# Helical Contacts on a Ribbon-Helix-Helix Domain-Containing Protein

The most distinctive residue of this site is a phenylalanine on a target helix, a flat aromatic surface that several binder side chains share. The target is a ribbon-helix-helix domain-containing protein from Bacillaceae, and the binder is an 82-residue minibinder. Every structure and every binding outcome described here is the output of a structure prediction model; no assay has tested any of them.

Target sequence: MKENKNWLSKVELCKELLEADGDRVVLFIMDIDHSKDIFGQSINQKDLDYILKSFNEVFTSEYSSFSQIGRDAFAGMFTCDKDYSLFNLMQQKQTFQSLLNNELDISQLTVCMGVSIYPEMCKKKEELFSFAYDALFSAKLKGPDNIEVSTSENMKLKSLYFRKSQLDKLSFFSNRTELSESEIIRKALDDYLNKHMYEN

Starting binder sequence: GKEKKFKKSLEKFLKQLKKRVIKENKKFYKKFEKKIKKLFKKLEKRLKKILKKGYGDIYLQIALIDIINEFKQKVRKLIKKN

In silico complex, binder last:
């Protein structure tokens, strides 16, 4: 039986991200392209075991932790020094694809990967997941077999009406937590969208 | 230094990328060798140009990743048109 102590729930992985100590904290989210075409409606346990085996073989390191966050979406984190090359991660992605294709005896499996990096590209550890999801979304829009690293975003104004009670609760909660109302709204939007888009 | 270590990792990745493109598309590569070699030459030229600008940090690596992704998409489109 293969056991990897580094596999955590998403909640536990988020906690590890906040507590991680290193020059850089890197989070990546990997989503299998066209997974329904490859695996059908659901991924059976044998195929999942091959995915997890390949993932462990390629991404495991002394400072890594992982989570399966959806049917065909997987997150990994690690810490590294400032000399770390992102081309190592690109090579790992390609090695994972090659290894898994060999295990499944197919040739068409690819993944998209979104990457967030504290502190250079993402200034708050608590935003690492949101930034990685944003990068994953951008990668998938460009086509299959892509990797993107999140960068700073331009803010864009959107005007919306809310129910009065929603705004009253927002103000109350903002004052209690010292989070701005804007931060609360943006986090709520991220949580809803990413859960429904990737974490099913 | 950092720049030398980074250049070594990029060169290793490009060498393996070239081998993989040729191996995975052997039949297509034999037929369209000149077009694929032209794309690799353009890729190497673009990467060299950015490296001479002195972007030796994380932002340089991100820019180079974008160029490599564009190259991979161009190869994919070339193969699919046949």

The phenylalanine is F87. Near it on the target lie L86, M90, Q91 and Q94, with acidic D83 and D145 towards the edges and a further patch formed by I117, E120 and M121. The binder meets this surface with helix 1 and helix 3. In the starting design, binder residues F6, L10, F13, L64, I65 and I68 all contact the target's F87. Polar contacts surround them: binder Q61 hydrogen-bonds to the backbone of the target's L86, and binder K72 and R76 form salt bridges with the target's D145.

Each candidate below carries one or more changes to the baseline, meaning the best design so far. The starting design is the first baseline.

## 1. Candidate 1: Y59I and Q61K

Changing Y59I and Q61K together is predicted to diminish binding severely, so the baseline stays as it is. Both residues sit on helix 3. In the baseline, Y59 packs against the target's M121, while the side chain of Q61 hydrogen-bonds to the backbone of L86. With the changes, the model finds no reliable placement for the binder, and neither contact can be traced. A plausible inference is that isoleucine loses the aromatic ring and lysine brings a charge where a neutral side chain fits, but the two effects are not separated.

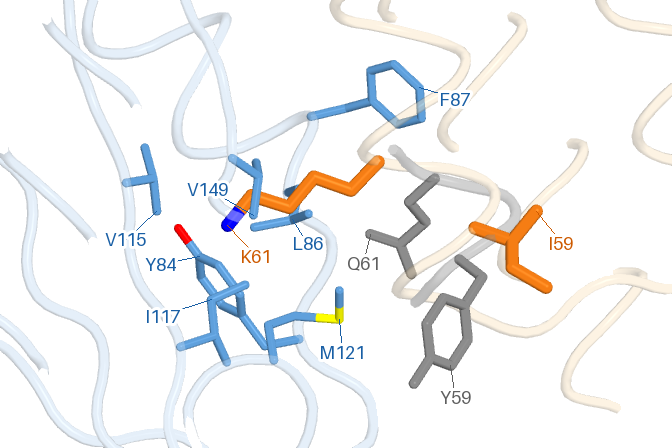
Close-up of Q61K and Y59I, laid onto the earlier design's pose, with target residues including L86, I117 and M121. Only one of the repeated predictions is pictured each time, with dashes for its possible hydrogen bonds; a bond that most other predictions lack is treated as absent in the text.

## 2. Candidate 2: F6I and S9A

With F6I and S9A on helix 1, the candidate ranks higher than the starting design and becomes the new baseline. F6 packs on the target's F87, whereas I6 makes only slight contact with it. S9 hydrogen-bonds to the target's S85; A9 gives that up and packs on F87 instead. Elsewhere, binder K5 gains a salt bridge with the target's D83, and binder D57 gains one with the target's R24. The new charge pairs may account for part of the gain, though the contacts do not show which change brings them about.

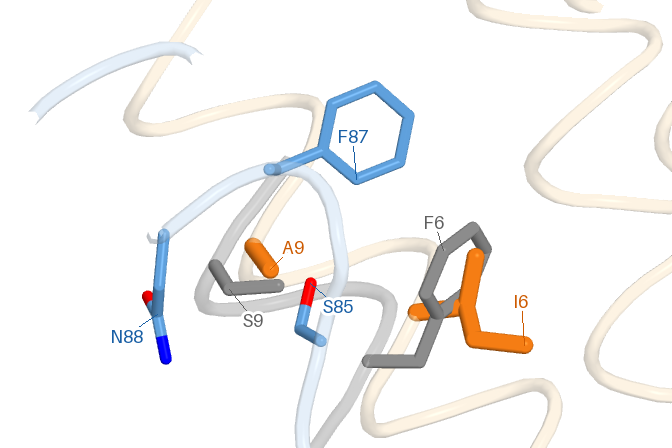
Close-up of S9A and F6I, with target residues S85, F87 and N88.

## 3. Candidate 3: K2T, F13Y and I65A

The combination of K2T, F13Y and I65A is predicted to boost binding, and all three changes are carried forward. On helix 1, K2 only grazes the target's K82 and D83, while T2 hydrogen-bonds to D83. F13 packs on M90 and Q91; Y13 keeps both and adds Q94. On helix 3, the smaller A65 keeps L86 and M90 but gives up F87, which binder I6 now contacts more fully. The salt bridge from binder D57 to the target's R24 disappears, as does packing of I58 on L86. Tyrosine plausibly suits position 13 because it pairs an aromatic ring with a polar group beside two glutamines, but its share of the gain is not isolated.

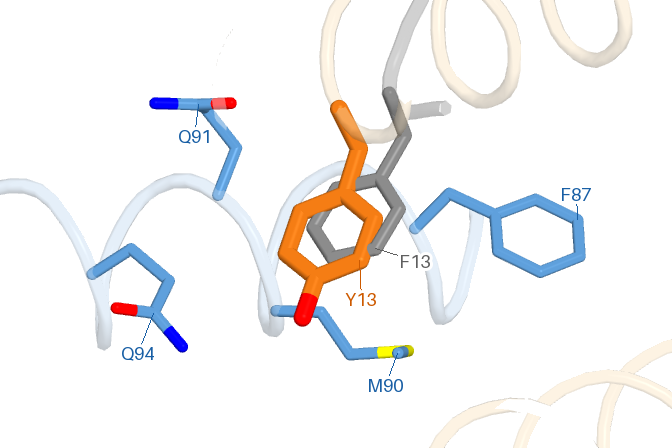
Close-up of F13Y, with target residues F87, M90, Q91 and Q94.

## 4. Candidate 4: I6S and A9V

I6S and A9V, both on helix 1, make the candidate rank far lower, and the baseline is kept. Before the changes, I6 packs on the target's S85 and F87, and A9 lies lightly against S85, F87 and N88. Afterwards the predicted complex has no dependable arrangement. Serine is smaller and more polar than isoleucine, so a poorer match to F87 is a reasonable inference; valine's added bulk at position 9 may also matter. The pair leaves their shares unknown.

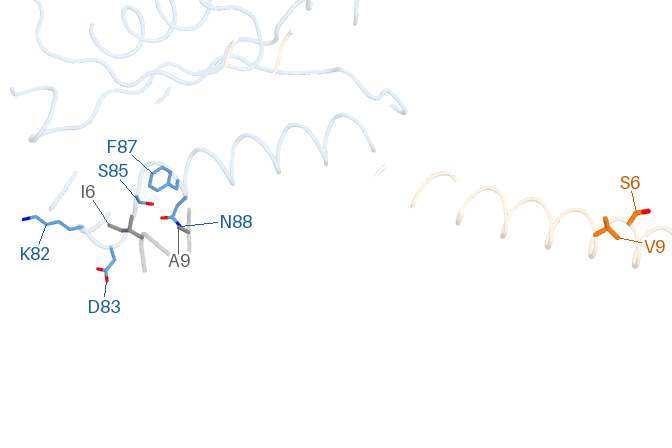
Close-up of I6S and A9V, laid onto the earlier design's pose, with target residues including D83, S85 and F87.

## 5. Candidate 5: Y13D and I58K

Y13D on helix 1 and I58K on helix 3 are together predicted to diminish binding by a large margin; neither is carried forward. Y13 packs on the target's M90, Q91 and Q94, and I58 packs on I117, E120 and M121. The model cannot place the changed binder with confidence. One inference is that aspartate, small and charged, cannot replace the tyrosine ring against M90. How much the lysine at 58 contributes remains open.

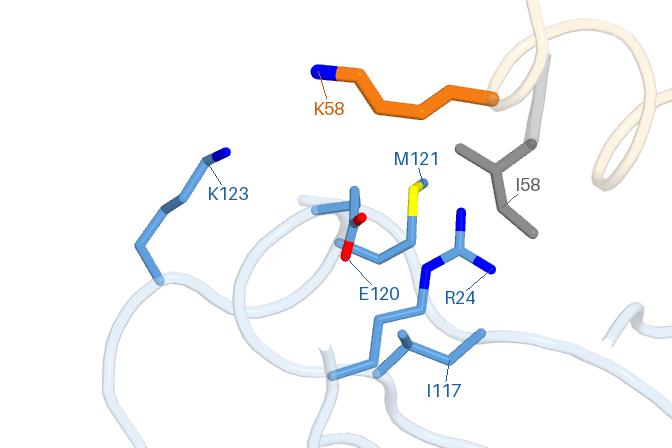
Close-up of I58K, laid onto the earlier design's pose, with target residues R24, I117, E120, M121 and K123.

## 6. Candidate 6: Q16M and R76H

When Q16M on helix 1 is joined to R76H on helix 3, the candidate ranks far below the baseline, which therefore stands. Q16 packs on the target's Q91, and R76 packs on P144. Once they are changed, no trustworthy binding arrangement emerges. These two modest contacts do not explain so large a fall, and the pair does not show which change is responsible.

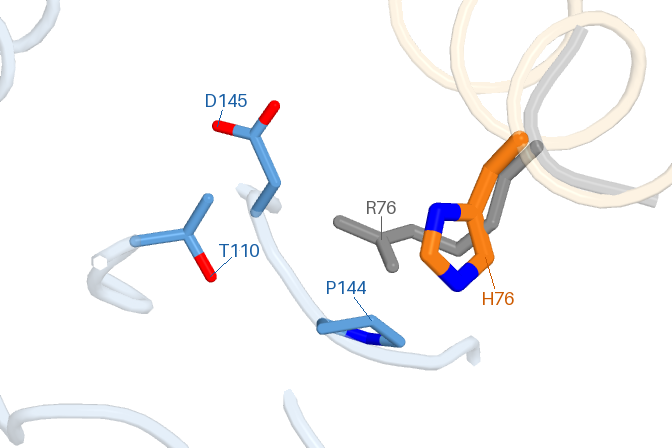
Close-up of R76H, with target residues T110, P144 and D145.

## 7. Candidate 7: K19T, I58L and I79R

K19T, I58L and I79R together are predicted to boost binding, and this candidate becomes the baseline. Position 19 is on helix 1, the other two on helix 3. Neither K19 nor I79 has a lasting contact with the target, and their replacements have none either. L58 packs on the same target residues as I58 did: I117, E120 and M121. The contacts therefore do not explain the improvement. They show only that leucine fills the role of isoleucine at position 58.

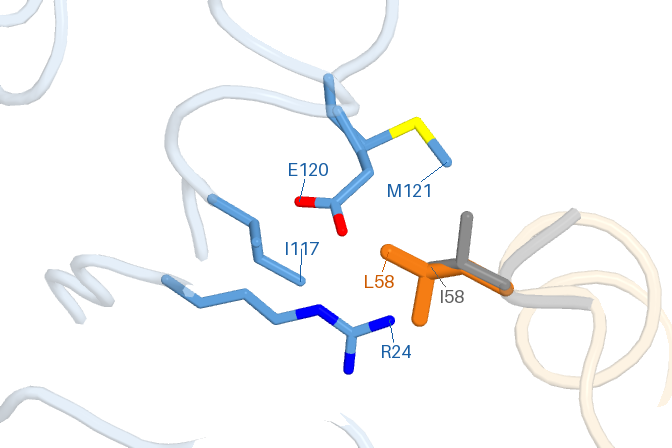
Close-up of I58L, with target residues R24, I117, E120 and M121.

## 8. Candidate 8: E24P, I62L and K72R

The candidate with E24P, I62L and K72R ranks lower, and the baseline does not change. On helix 3, L62 retains the contacts of I62 with the target's M121 and V149 and adds L86. R72 preserves the salt bridge and hydrogen bond of K72 to D145, along with its closeness to the like-charged K93. E24, on helix 1, does not touch the target, nor does P24. Yet binder R20 loses its hydrogen bond to Q94 and its salt bridge with D145, and A65 loses M90. Proline tends to disrupt helices, so a disturbed helix 1 is a possible cause, though not an isolated one.

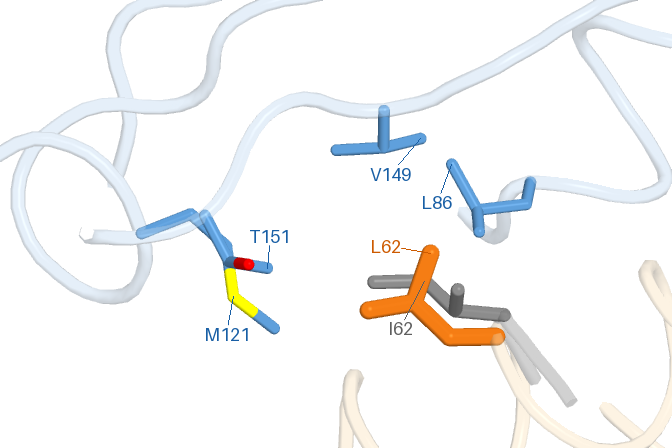
Close-up of I62L, with target residues L86, M121, V149 and T151.

## 9. Candidate 9: K12Y, Y13M and Q16E

Three changes on helix 1, K12Y, Y13M and Q16E, are predicted to diminish binding, so none is kept. Y12 packs on the target's Q91 just as K12 did. M13 keeps M90 and gains F87 but loses Q91. E16 packs on Q91, while the hydrogen bond from Q16 to T95 is lost. Binder T2 gains contact with K82, but R20 loses its salt bridge with D145, and K72 loses packing and a hydrogen bond there. The lost polar contacts offer a tentative reason for the decline, without singling out one change.

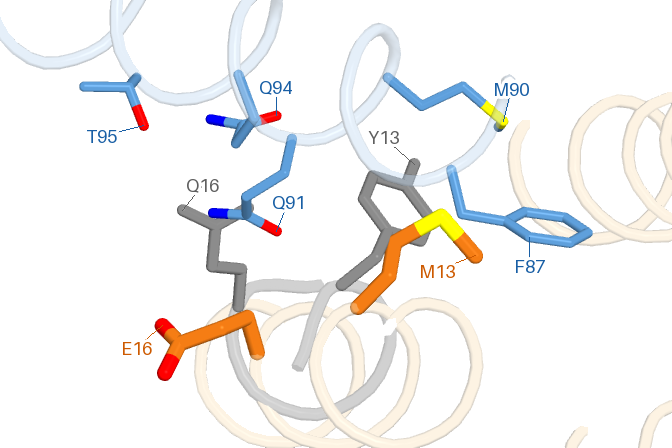
Close-up of Y13M and Q16E, with target residues F87, M90, Q91, Q94 and T95.

## 10. Candidate 10: Q16M, L58K and L64A

Q16M, L58K and L64A leave predicted binding about level with the baseline, which is retained. M16, on helix 1, gives up the hydrogen bond to the target's T95 but packs on Q91 and Q94, and its backbone hydrogen-bonds to Q94. On helix 3, K58 keeps M121 and reaches T151, losing I117 and E120. A64 still packs on F87. Binder Y59 and I62 both lose M121; I62 also exchanges V149 for T151. Gains on helix 1 may offset losses on helix 3. In this company, at least, a lysine at 58 is tolerated.

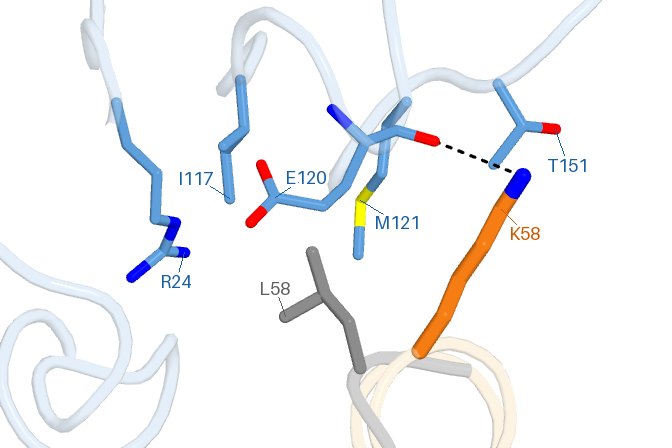
Close-up of L58K, with target residues R24, I117, E120, M121 and T151.

## 11. Candidate 11: A9F and L10H

A9F and L10H, neighbors on helix 1, cause a large predicted loss of binding and are set aside. In the baseline, the backbone of A9 hydrogen-bonds to the target's Q91, and L10 packs on F87. The changed binder has no well-defined pose. Phenylalanine is much larger than alanine, and histidine is more polar than leucine; either difference could plausibly spoil the fit near F87, but the test does not tell them apart.

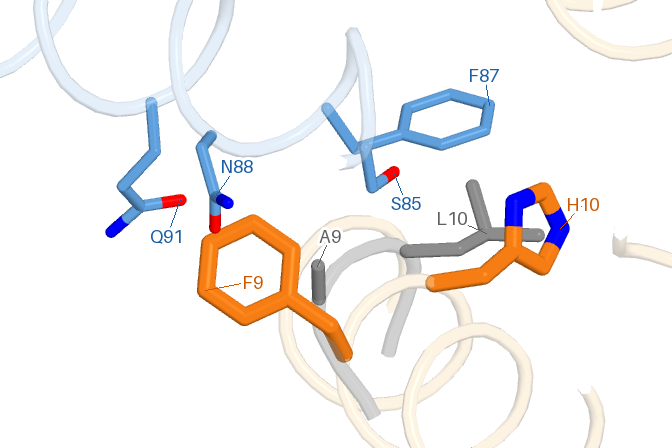
Close-up of A9F and L10H, with target residues S85, F87, N88 and Q91.

## 12. Candidate 12: L64I and R76H

L64I and R76H, both on helix 3, lift the candidate above the baseline, and it takes over that role. I64 packs on the target's F87, as L64 did. H76 continues to pack on P144 but loses the salt bridge that R76 made with D145. Binder L58 gains contact with the target's R24, and Q73 gains G143. Since binder R20 and K72 still form salt bridges with D145, the one from R76 may be dispensable. Which change brings the improvement is not resolved.

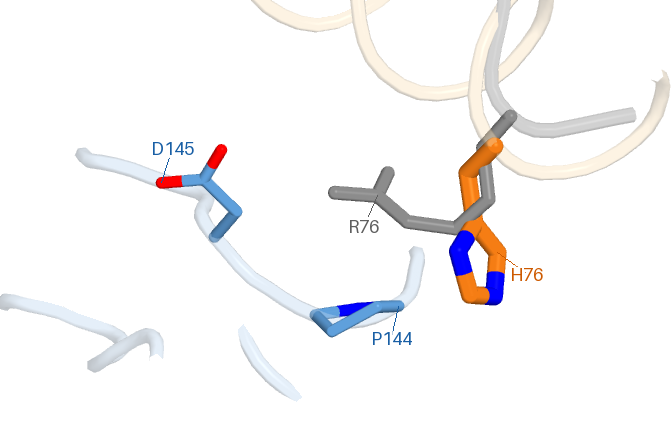
Close-up of R76H, with target residues P144 and D145.

## 13. Candidate 13: I6R and L58R

Placing arginine at two positions, I6R on helix 1 and L58R on helix 3, makes the candidate rank far lower; the baseline remains. I6 packs on the target's S85 and F87, and L58 packs on R24, I117, E120 and M121. Neither set of contacts can be assigned after the changes, because the predicted pose is unreliable. R6 would set a charged chain where a hydrophobic one meets F87, a plausible source of trouble. The contribution of R58 cannot be separated from it.

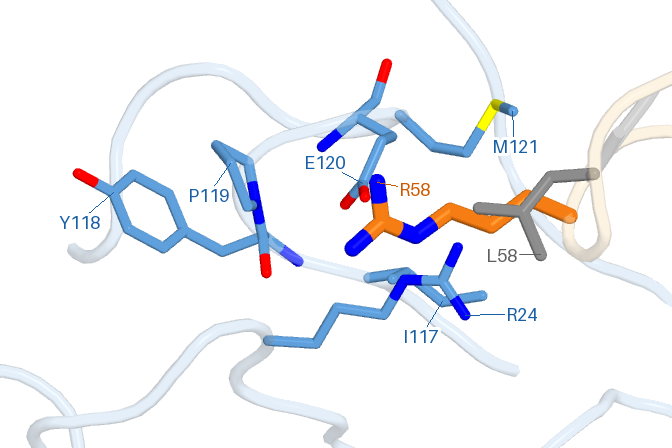
Close-up of L58R, laid onto the earlier design's pose, with target residues including R24, I117, E120 and M121.

## 14. Candidate 14: I68D and R79N

I68D and R79N, on helix 3, are predicted to diminish binding heavily, and the baseline holds. I68 packs on the target's M90, whereas R79 has no stable contact to lose. No convincing placement remains for the changed binder. The likelier cause is the negative charge of D68, which replaces a hydrophobic side chain facing methionine, although N79 is not tested separately.

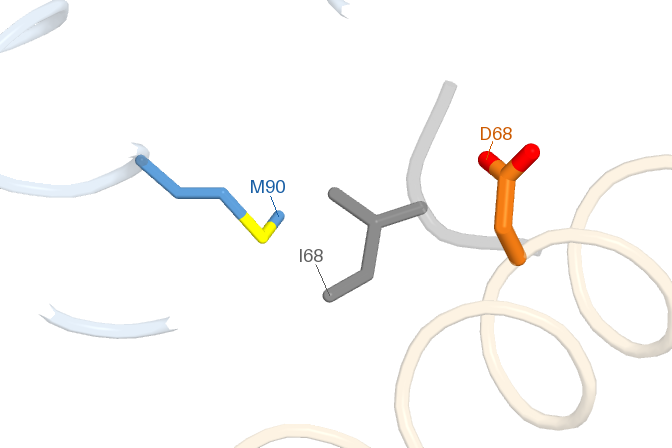
Close-up of I68D, with target residue M90.

## 15. Candidate 15: K12D, K23T and N69M

K12D, K23T and N69M produce no clear shift in predicted rank, and the baseline is unchanged. On helix 1, D12 loses the contact of K12 with the target's Q91, while position 23 touches nothing before or after. On helix 3, N69 packs on N146 and its side chain hydrogen-bonds to the backbone of I147; M69 packs on both residues without that bond. Binder Q16 exchanges its hydrogen bond to T95 for one to Q91, A9 loses its backbone bond to Q91, and A65 gains L86. Hydrophobic contact with I147 may compensate for the bond lost at 69.

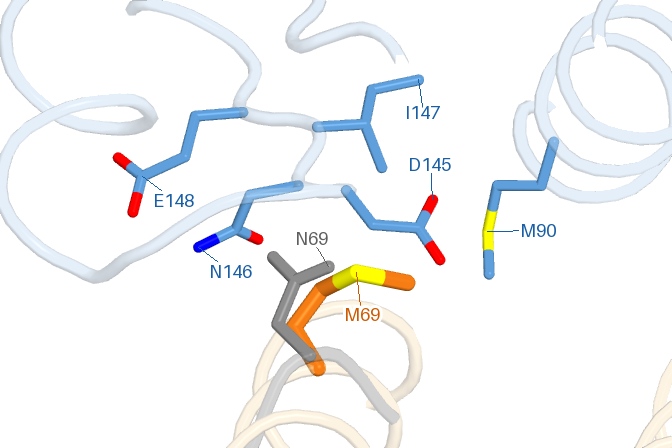
Close-up of N69M, with target residues M90, D145, N146, I147 and E148.

## 16. Candidate 16: K12N, V21I and K72I

K12N, V21I and K72I together neither boost nor diminish predicted binding appreciably, so the baseline is kept. On helix 1, N12 just grazes the target's Q91, and position 21 has no lasting contact in either form. On helix 3, I72 still packs on D145 but loses the salt bridge and hydrogen bond of K72. It also removes a positive charge from beside the target's K93, and binder H76 gains a hydrogen bond to D145. These effects may balance the loss.

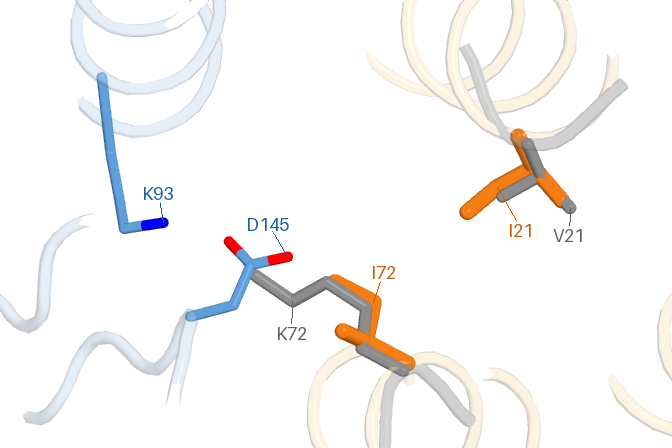
Close-up of K72I and V21I, with target residues K93 and D145.

## The best design and what the target wants

The best design overall is candidate 12, which is predicted to bind far better than the starting design and has a confidently predicted interface.

Final binder sequence: GTEKKIKKALEKYLKQLKTRVIKENKKFYKKFEKKIKKLFKKLEKRLKKILKKGYGDLYLQIAIADIINEFKQKVHKLRKKN

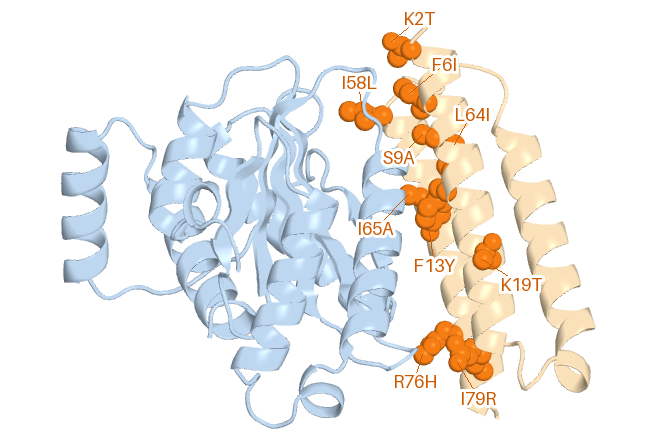
The whole final complex, with the target in pale blue, the binder in pale orange and the side chains that differ from the start as orange spheres.

The predictions favor a hydrophobic center around the target's F87 and M90. Binder positions 6, 10, 64 and 68 supply it, with isoleucine or leucine in the best design. Serine or arginine at 6, histidine at 10 and aspartate at 68 all appear in candidates that fall sharply, always alongside another change. Position 64 is more forgiving. Position 9 seems to want a small residue: alanine is carried forward, while valine and phenylalanine occur only in failing pairs. Tyrosine is favored at 13, over methionine or aspartate, with the same caution about combined changes.

Against the target's I117 and M121, leucine at 58 and isoleucine at 62 serve well. Lysine at 58 gives mixed results, so a charge there is a risk rather than a proven fault. Glutamine at 61 reaches the backbone of L86, and its replacement by lysine belongs to a failing pair.

At the edges, the predictions favor T2 and K5 near the target's D83, and R20 and K72 near D145. The contact at 72 is helpful but not clearly essential, since isoleucine there roughly holds rank in combination. Histidine at 76 belongs to both a failing pair and the best design, so its value depends on context. Asparagine at 69 makes a useful hydrogen bond, yet methionine may substitute. Above all, the predictions advise against charge in the hydrophobic center, bulk at position 9 and, more tentatively, proline within helix 1.